Interviewer: The target is a putative transcriptional regulator from an unclassified Azospirillum, possibly just one domain of it, and the binder is a 70-residue minibinder.

Target sequence: MVLSEKEMIDRGVDLVRLLVRHGMGLSKAHAVLNRIKAGEEVPVELPHVGDRAELLANLRDLKVDASIRGLPPVPDAKAVRERQGLTQQEFALKYALELATVRNWEQDRTRLSSSARILLCAIDTYPEMMQKLVEIGATDR

Starting binder: SKMSAAEREEEKERQMLKALEKKGKKGEEFAKKNSDPKEYDKVLKKLGKKFLKEMAEIEEKFEKLAAAAN

This is the structural model for those sequences.
């Protein structure tokens, strides 16, 4: 994740608290704040992200631009589907999944297999590549 | 075995993620080079199928490793 100041930060203490809440050391969080205020783009790694969308929204409220380098952590299956404006049935059809599989993925994120986690990441990151796998009368079985 | 079950799952996930990045970047590079929408759709479908095939191969590889550890 790369952080930069979009506008003047007027709540620096709240930024430090947010970073510490997500697993950053206090002195490191203060250093990140100071570097952002100096106009730097600061690469950080947060060990305890939890809900990524909530984190990004909180950063945006604090006037901090955040961008993710590389592929994101595995997103919540429901969040991936809803970002695309799809029902469970539409999502299953679009990505050639069984409806039961989509429902199982949304039931408990912590029980996802590695393959399910990577498939969700692929659908979230490269939807056009993933949606073209089932077309007009042809399947790759 | 030298690798625990948790370590095997982590390595499997790492290899699958690397495969995803490789196929996704190829699709992006092709899009920059080619403006024909029909050709782009064909290339993306092929990359997606290759990605899924590679995932299945990685899964099978790690199933064999897990069986050998028992």
């Amino acid at each position: 994740m790369v952080l930069s100041e979009k506008e003047m930060i007027d709540r620096g203490v709240d930024l430090v608290r947010l970073l510490v809440r997500h697993g950053m050391g206090l002195s490191k969080a203060h250093a990140v704040l100071n570097r952002i205020k100096a106009g730097e783009e600061v690469p950080v790694e947060l060990p305890h992200v939890g809900d990524r969308a909530e984190l990004l929204a909180n950063l945006r409220d604090l006037k901090v631009d955040a961008s993710i380098r590389g592929l994101p952590p595995v997103p919540d299956a429901k969040a991936v589907r809803e970002r695309q404006g799809l029902t469970q049935q539409e999502f299953a059809l679009k990505y050639a999944l069984e409806l039961a599989t989509v429902r199982n993925w949304e039931q408990d994120r912590t029980r996802l297999s590695s393959s399910a986690r990577i498939l969700l990441c692929a659908i979230d990151t490269y939807p056009e590549m993933m949606q073209k796998l089932v077309e007009i009368g042809a399947t790759d079985r | 075995s030298k690798m625990s079950a948790a370590e095997r799952e982590e390595e499997k996930e790492r290899q699958m993620l690397k495969a995803l990045e490789k196929k996704g970047k190829k699709g992006e590079e092709f899009a920059k080079k080619n403006s024909d929408p029909k050709e782009y759709d064909k290339v993306l479908k092929k990359l997606g199928k290759k990605f899924l095939k590679e995932m299945a191969e990685i899964e099978e590889k790690f199933e064999k490793l897990a069986a050998a550890a028992n």

Where does the binder sit?

Designer: Its two helices lie against a largely hydrophobic patch: target I118, L119, A122, M129 and M130 in helices, with L71 and Y126 in loops. The target's S114, S115, R117 and E128 offer polar contacts. All structures and outcomes here are computed, with no assay behind them.

Interviewer: Each step edits the parent, the best binder so far. What does K23->F + G24->I do to affinity?

Designer: It is predicted to lower it sharply. In the binder's first helix, K23 rests on target M129, and G24 grazes Y126 and M129. The variant has no reliable placement. Branched isoleucine may crowd the space glycine leaves, but either edit could be responsible.

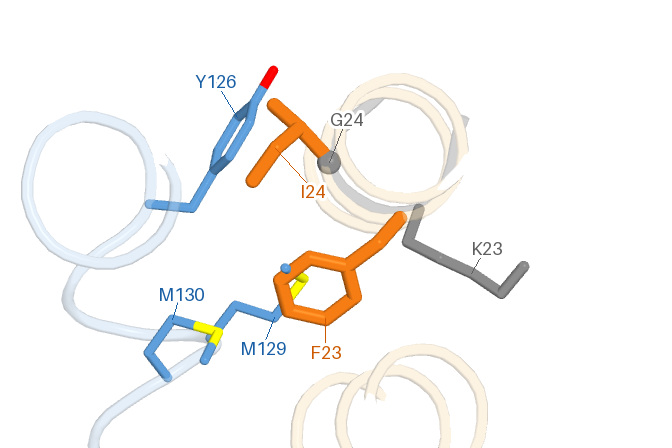
K23->F + G24->I overlaid on the parent's pose near target Y126, M129 and M130, with old side chains gray, new ones orange and target residues blue. Throughout, dashed lines are the polar contacts of just the one model drawn; the text goes by what most predictions agree on, which may be fewer bonds.

Interviewer: Any binding penalty from E28->Q + Y40->T?

Designer: Yes, a large predicted one. Binder E28 lies against target Y126, while Y40, in the second helix, hydrogen-bonds to target E128. The binding mode becomes uncertain. Threonine is probably too short for that bond, though removing E28's charge could also matter.

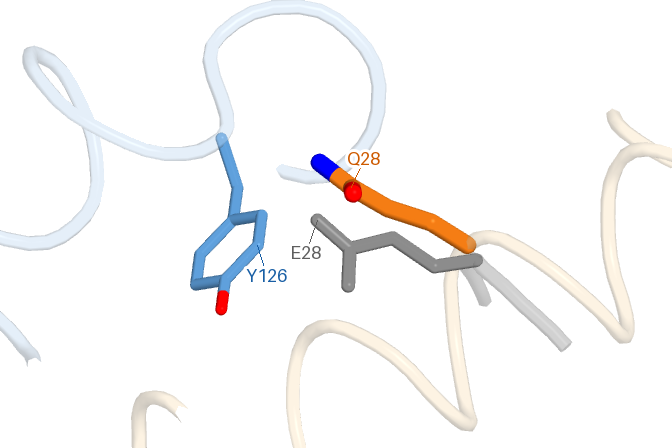
E28->Q overlaid on the parent's pose, beside target Y126.

Interviewer: True or false: L17->V + L52->S makes a weaker binder.

Designer: True, much weaker in the prediction. Binder L17 contacts target L71 and I118, and L52 contacts M130. Shortening one and making the other small and polar plausibly strips hydrophobic cover from both helices. No dependable pose remains.

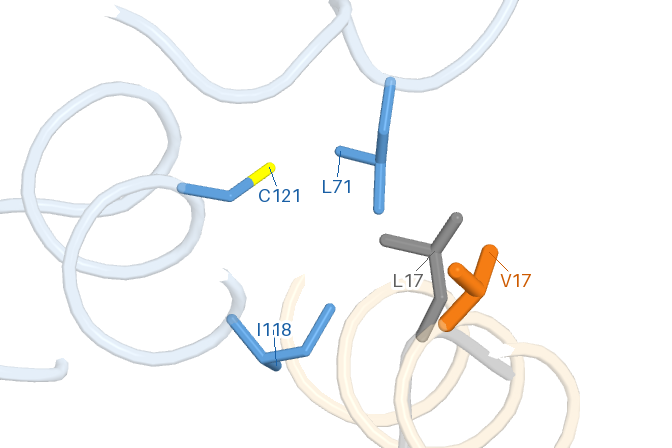
L17->V overlaid on the parent's pose, near target L71, I118 and C121.

Interviewer: Which way does binding move with L17->V + G24->M?

Designer: Steeply downward, as modelled, with no settled arrangement on the target. Valine again may fall short of target L71 and I118, while methionine adds bulk near Y126 and M129. Valine has a partner edit both times, so its own cost is unknown.

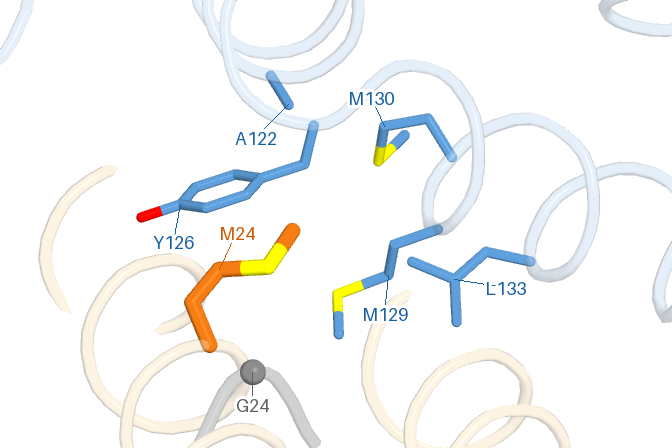
G24->M among target A122, Y126, M129, M130 and L133.

Interviewer: How does E21->G + L44->V affect the thermodynamic favourability of binding?

Designer: It is computed to fall a long way. Binder E21 only brushes target Y126, whereas L44 sits against E128 and M129. The variant's position is unresolved. Glycine and valine both favor helices less than the residues they replace, and valine has less reach.

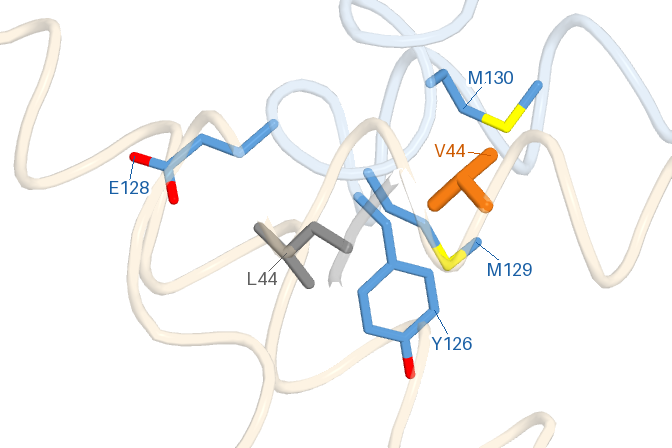
L44->V overlaid on the parent's pose, near target Y126, E128, M129 and M130.

Interviewer: What does F51->L + E59->K do to affinity?

Designer: Predicted affinity drops heavily. In the second helix, F51 spans target I118, A122 and M130, and E59 hydrogen-bonds to S115. Losing the ring could leave a gap, and lysine cannot accept a hydrogen bond as glutamate does. No trustworthy pose exists to check either idea.

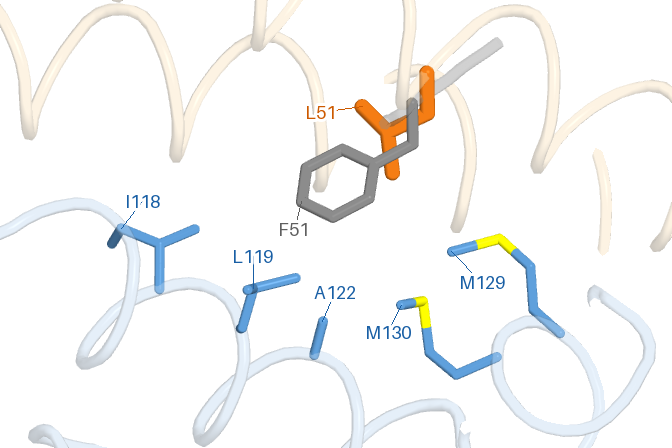
F51->L overlaid on the parent's pose, near target I118, A122 and M130.

Interviewer: Does G24->D + E28->M carry a penalty?

Designer: A heavy one is predicted, and the docking is uncertain. Both binder positions adjoin target Y126. Aspartate may push a charge into tight, greasy surroundings by M129, while methionine removes the charge at 28.

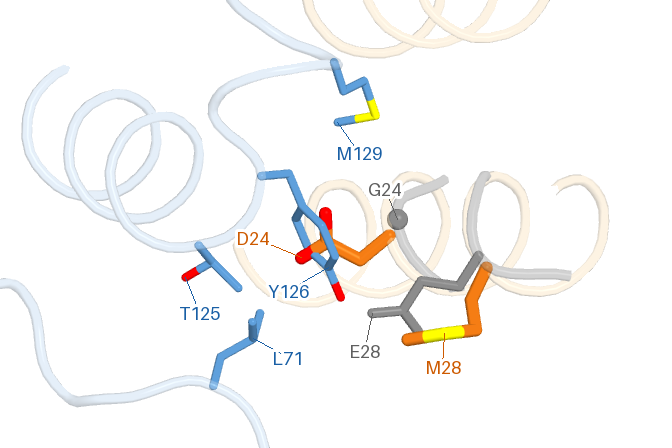
G24->D + E28->M overlaid on the parent's pose, near target Y126 and M129.

Interviewer: True or false: M16->A + L44->I weakens binding.

Designer: True, and greatly, by the prediction. Binder M16 covers target I118, which alanine can hardly do. Isoleucine keeps leucine's size but branches nearer the backbone, perhaps fitting less well against target E128 and M129. The variant finds no convincing seat.

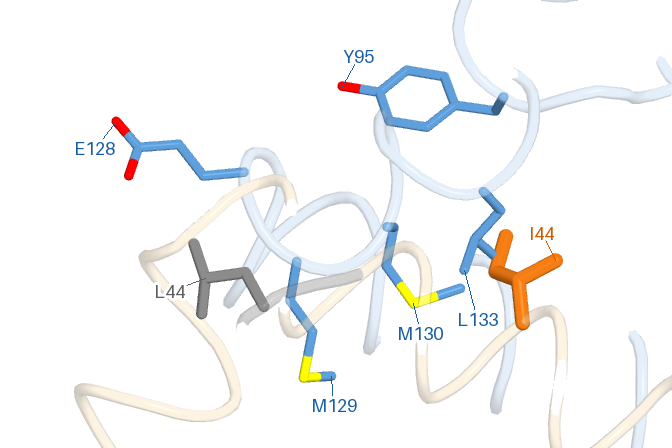
L44->I overlaid on the parent's pose, near target E128, M129 and M130.

Interviewer: What direction does binding take with M16->H + G48->A?

Designer: Far downward in the model, without a clear pose. Histidine is more polar and rigid than the methionine on target I118. Binder G48 skims target M129, where even a methyl group might be cramped.

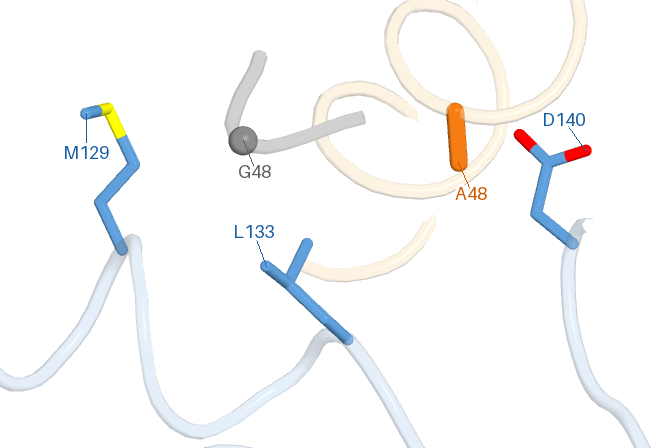
G48->A overlaid on the parent's pose, near target M129 and L133.

Interviewer: How favourable is binding after K23->I + G48->Y?

Designer: Much less so, as computed, and the placement is unreliable. Binder K23 and G48 approach target M129 from different helices. A branched chain and a large ring might obstruct that approach, though neither is tested alone.

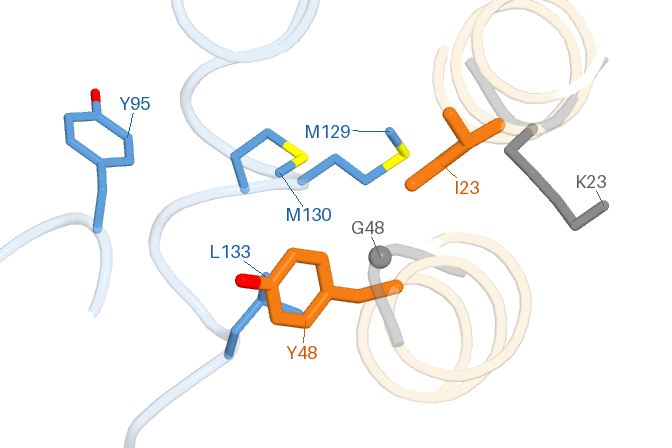
K23->I + G48->Y overlaid on the parent's pose, near target M129, M130 and L133.

Interviewer: What does A6->E + L17->Y do to affinity?

Designer: It raises predicted affinity, and this becomes the parent. Y17 keeps leucine's contacts with target L71 and I118 and adds P72; aromatic rings often sit well against proline. E6 brushes target G50, D51 and R52, where alanine had no steady contact. Binder E9 gains a backbone hydrogen bond to target S114, E13 adds packing on R117 and L20 on I118, while K23 loosens from M129. The first helix seems better seated, but the credit belongs to the pair.

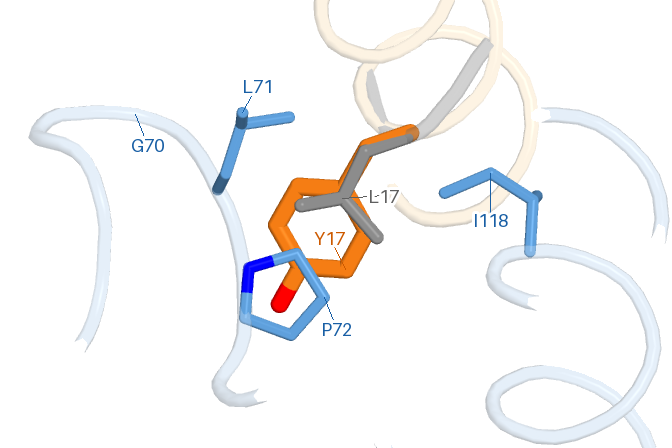
L17->Y near target G70, L71, P72 and I118, with the old binder overlaid on the new pose.

Interviewer: Is there a penalty for E10->W + L20->F?

Designer: Yes, a large one in the prediction. Binder position 10 trades target I68 for R52. F20 keeps target C121, A122 and Y126 but swaps I118 for T125, suggesting the ring sits differently from leucine. Binder E28 gains a hydrogen bond to Y126, but D41 loses its salt bridge to target K132, and L52 loses L133.

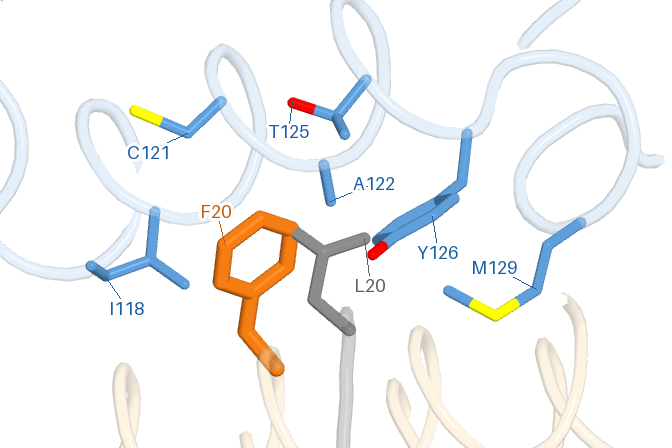
L20->F among target I118, C121, A122, T125 and Y126.

Interviewer: True or false: E13->F + K45->Q gives weaker binding.

Designer: True, far weaker as modelled, with no firm pose. Binder E13 forms salt bridges with target R52 and R117, which phenylalanine cannot do. K45 only skirts the target around K132 and E135, so the lost glutamate is the likelier cause, though unproven.

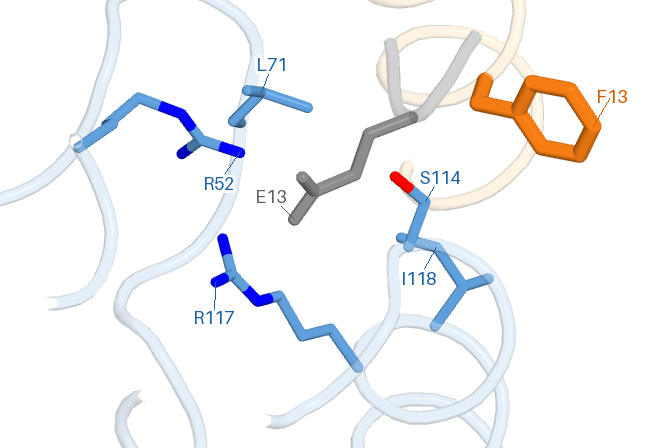
E13->F overlaid on the parent's pose, near target R52, L71, S114, R117 and I118.

Interviewer: Which way does L20->I + L47->N shift binding?

Designer: Predicted binding deteriorates badly, leaving the pose in doubt. Binder L20 nestles among target I118, C121, A122 and Y126, where shape may matter as much as greasiness. Asparagine also puts a polar, helix-unfriendly residue where L47 grazes target M129.

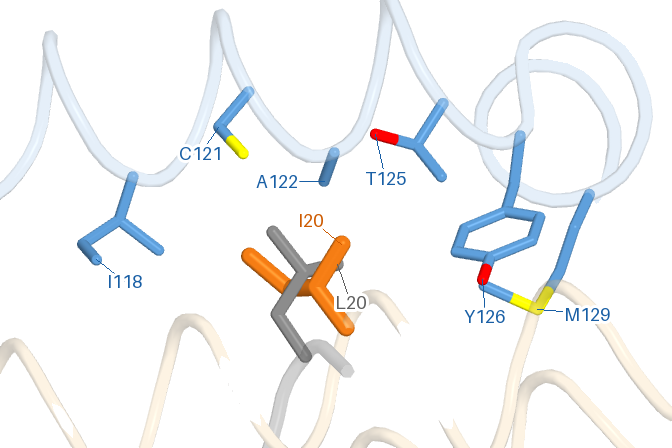
L20->I among target I118, C121, A122 and Y126.

Interviewer: How does F51->W + M55->L affect the favourability of binding?

Designer: It goes down in the prediction, though less drastically. W51 retains phenylalanine's contacts with target I118, A122 and M130. M55 lay across S115, I118 and L119, but leucine only skims I118, so methionine's reach may matter. Binder L44 picks up target K132, while E9 loses its backbone bond to S114 and E13 its packing on L71 and R117.

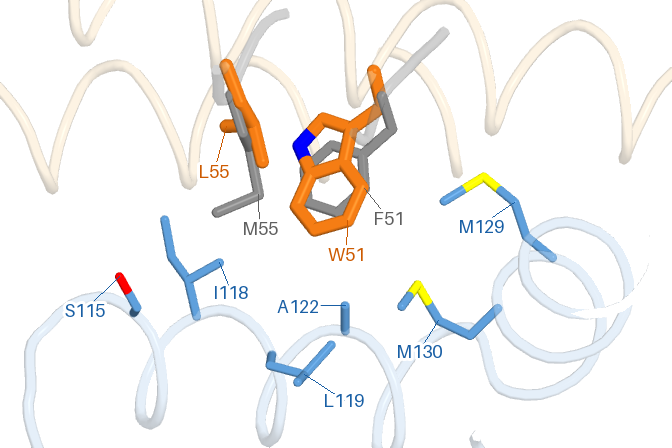
F51->W + M55->L near target S115, I118, L119, A122 and M130.

Interviewer: What happens to affinity with M55->F + E59->Q?

Designer: It is predicted to plunge, and no credible pose emerges. A rigid ring may not follow target S115, I118 and L119 as flexible methionine does. Glutamine could still hydrogen-bond to S115, but without glutamate's charge.

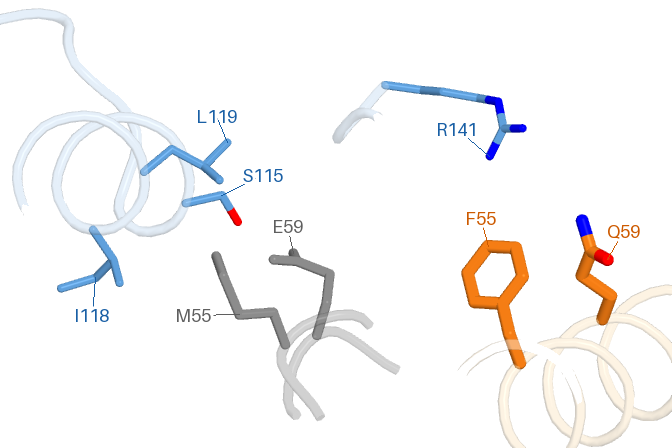
M55->F + E59->Q overlaid on the parent's pose, near target S115, I118 and L119.

Interviewer: Any penalty from E21->Q + K23->Y?

Designer: None; it's a predicted bonus, and both edits are kept. Q21 gives up glutamate's slight touch on target Y126, and Y23 grazes M129 just as lysine did. Binder D41 loses its salt bridge to target K132, L44 loses M129, and L52 loses L133. These contacts don't explain the gain.

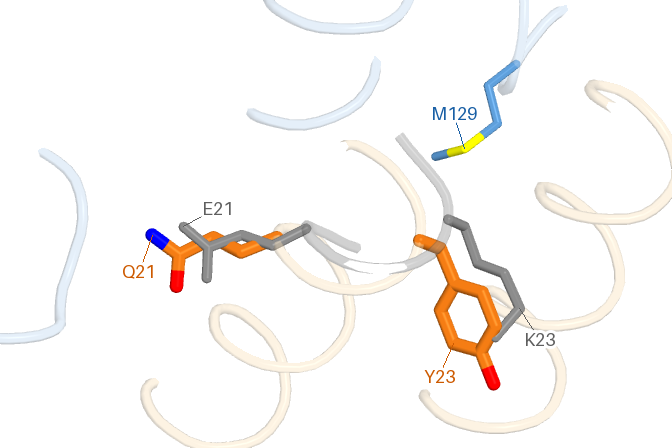
E21->Q + K23->Y, with target M129.

Interviewer: Which design comes out best overall?

Designer: This one, carrying A6->E + L17->Y + E21->Q + K23->Y. It is predicted to bind far better than the start, with a confidently modelled interface.

Final binder: SKMSAEEREEEKERQMYKALQKYGKKGEEFAKKNSDPKEYDKVLKKLGKKFLKEMAEIEEKFEKLAAAAN

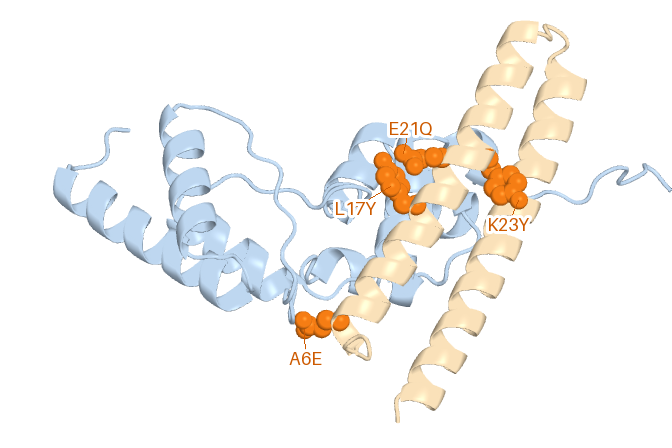
The final complex, target pale blue and binder pale orange, with side chains that differ from the start as orange spheres.

Interviewer: What does this target want from a binder?

Designer: The predictions favor hydrophobic cover around target I118, from binder M16, Y17, L20, F51 and M55. That means tyrosine at 17 reaching target L71 and P72, leucine at 20, an aromatic ring at 51 and flexible methionine at 55. Binder L44, L47 and L52 extend the cover over target E128, M129 and M130.

Around that patch they favor glutamates: binder E13 between target R52 and R117, E9 at S114, E59 at S115 and E28 against Y126. Binder E6 bonds to the backbone of target R52, despite the like charge of nearby D51.

They disfavor shrinking or reshaping the hydrophobic side chains, removing E13's charge, and filling the space at binder G24 and G48. Because every edit comes in a pair, these single-position preferences remain inferences.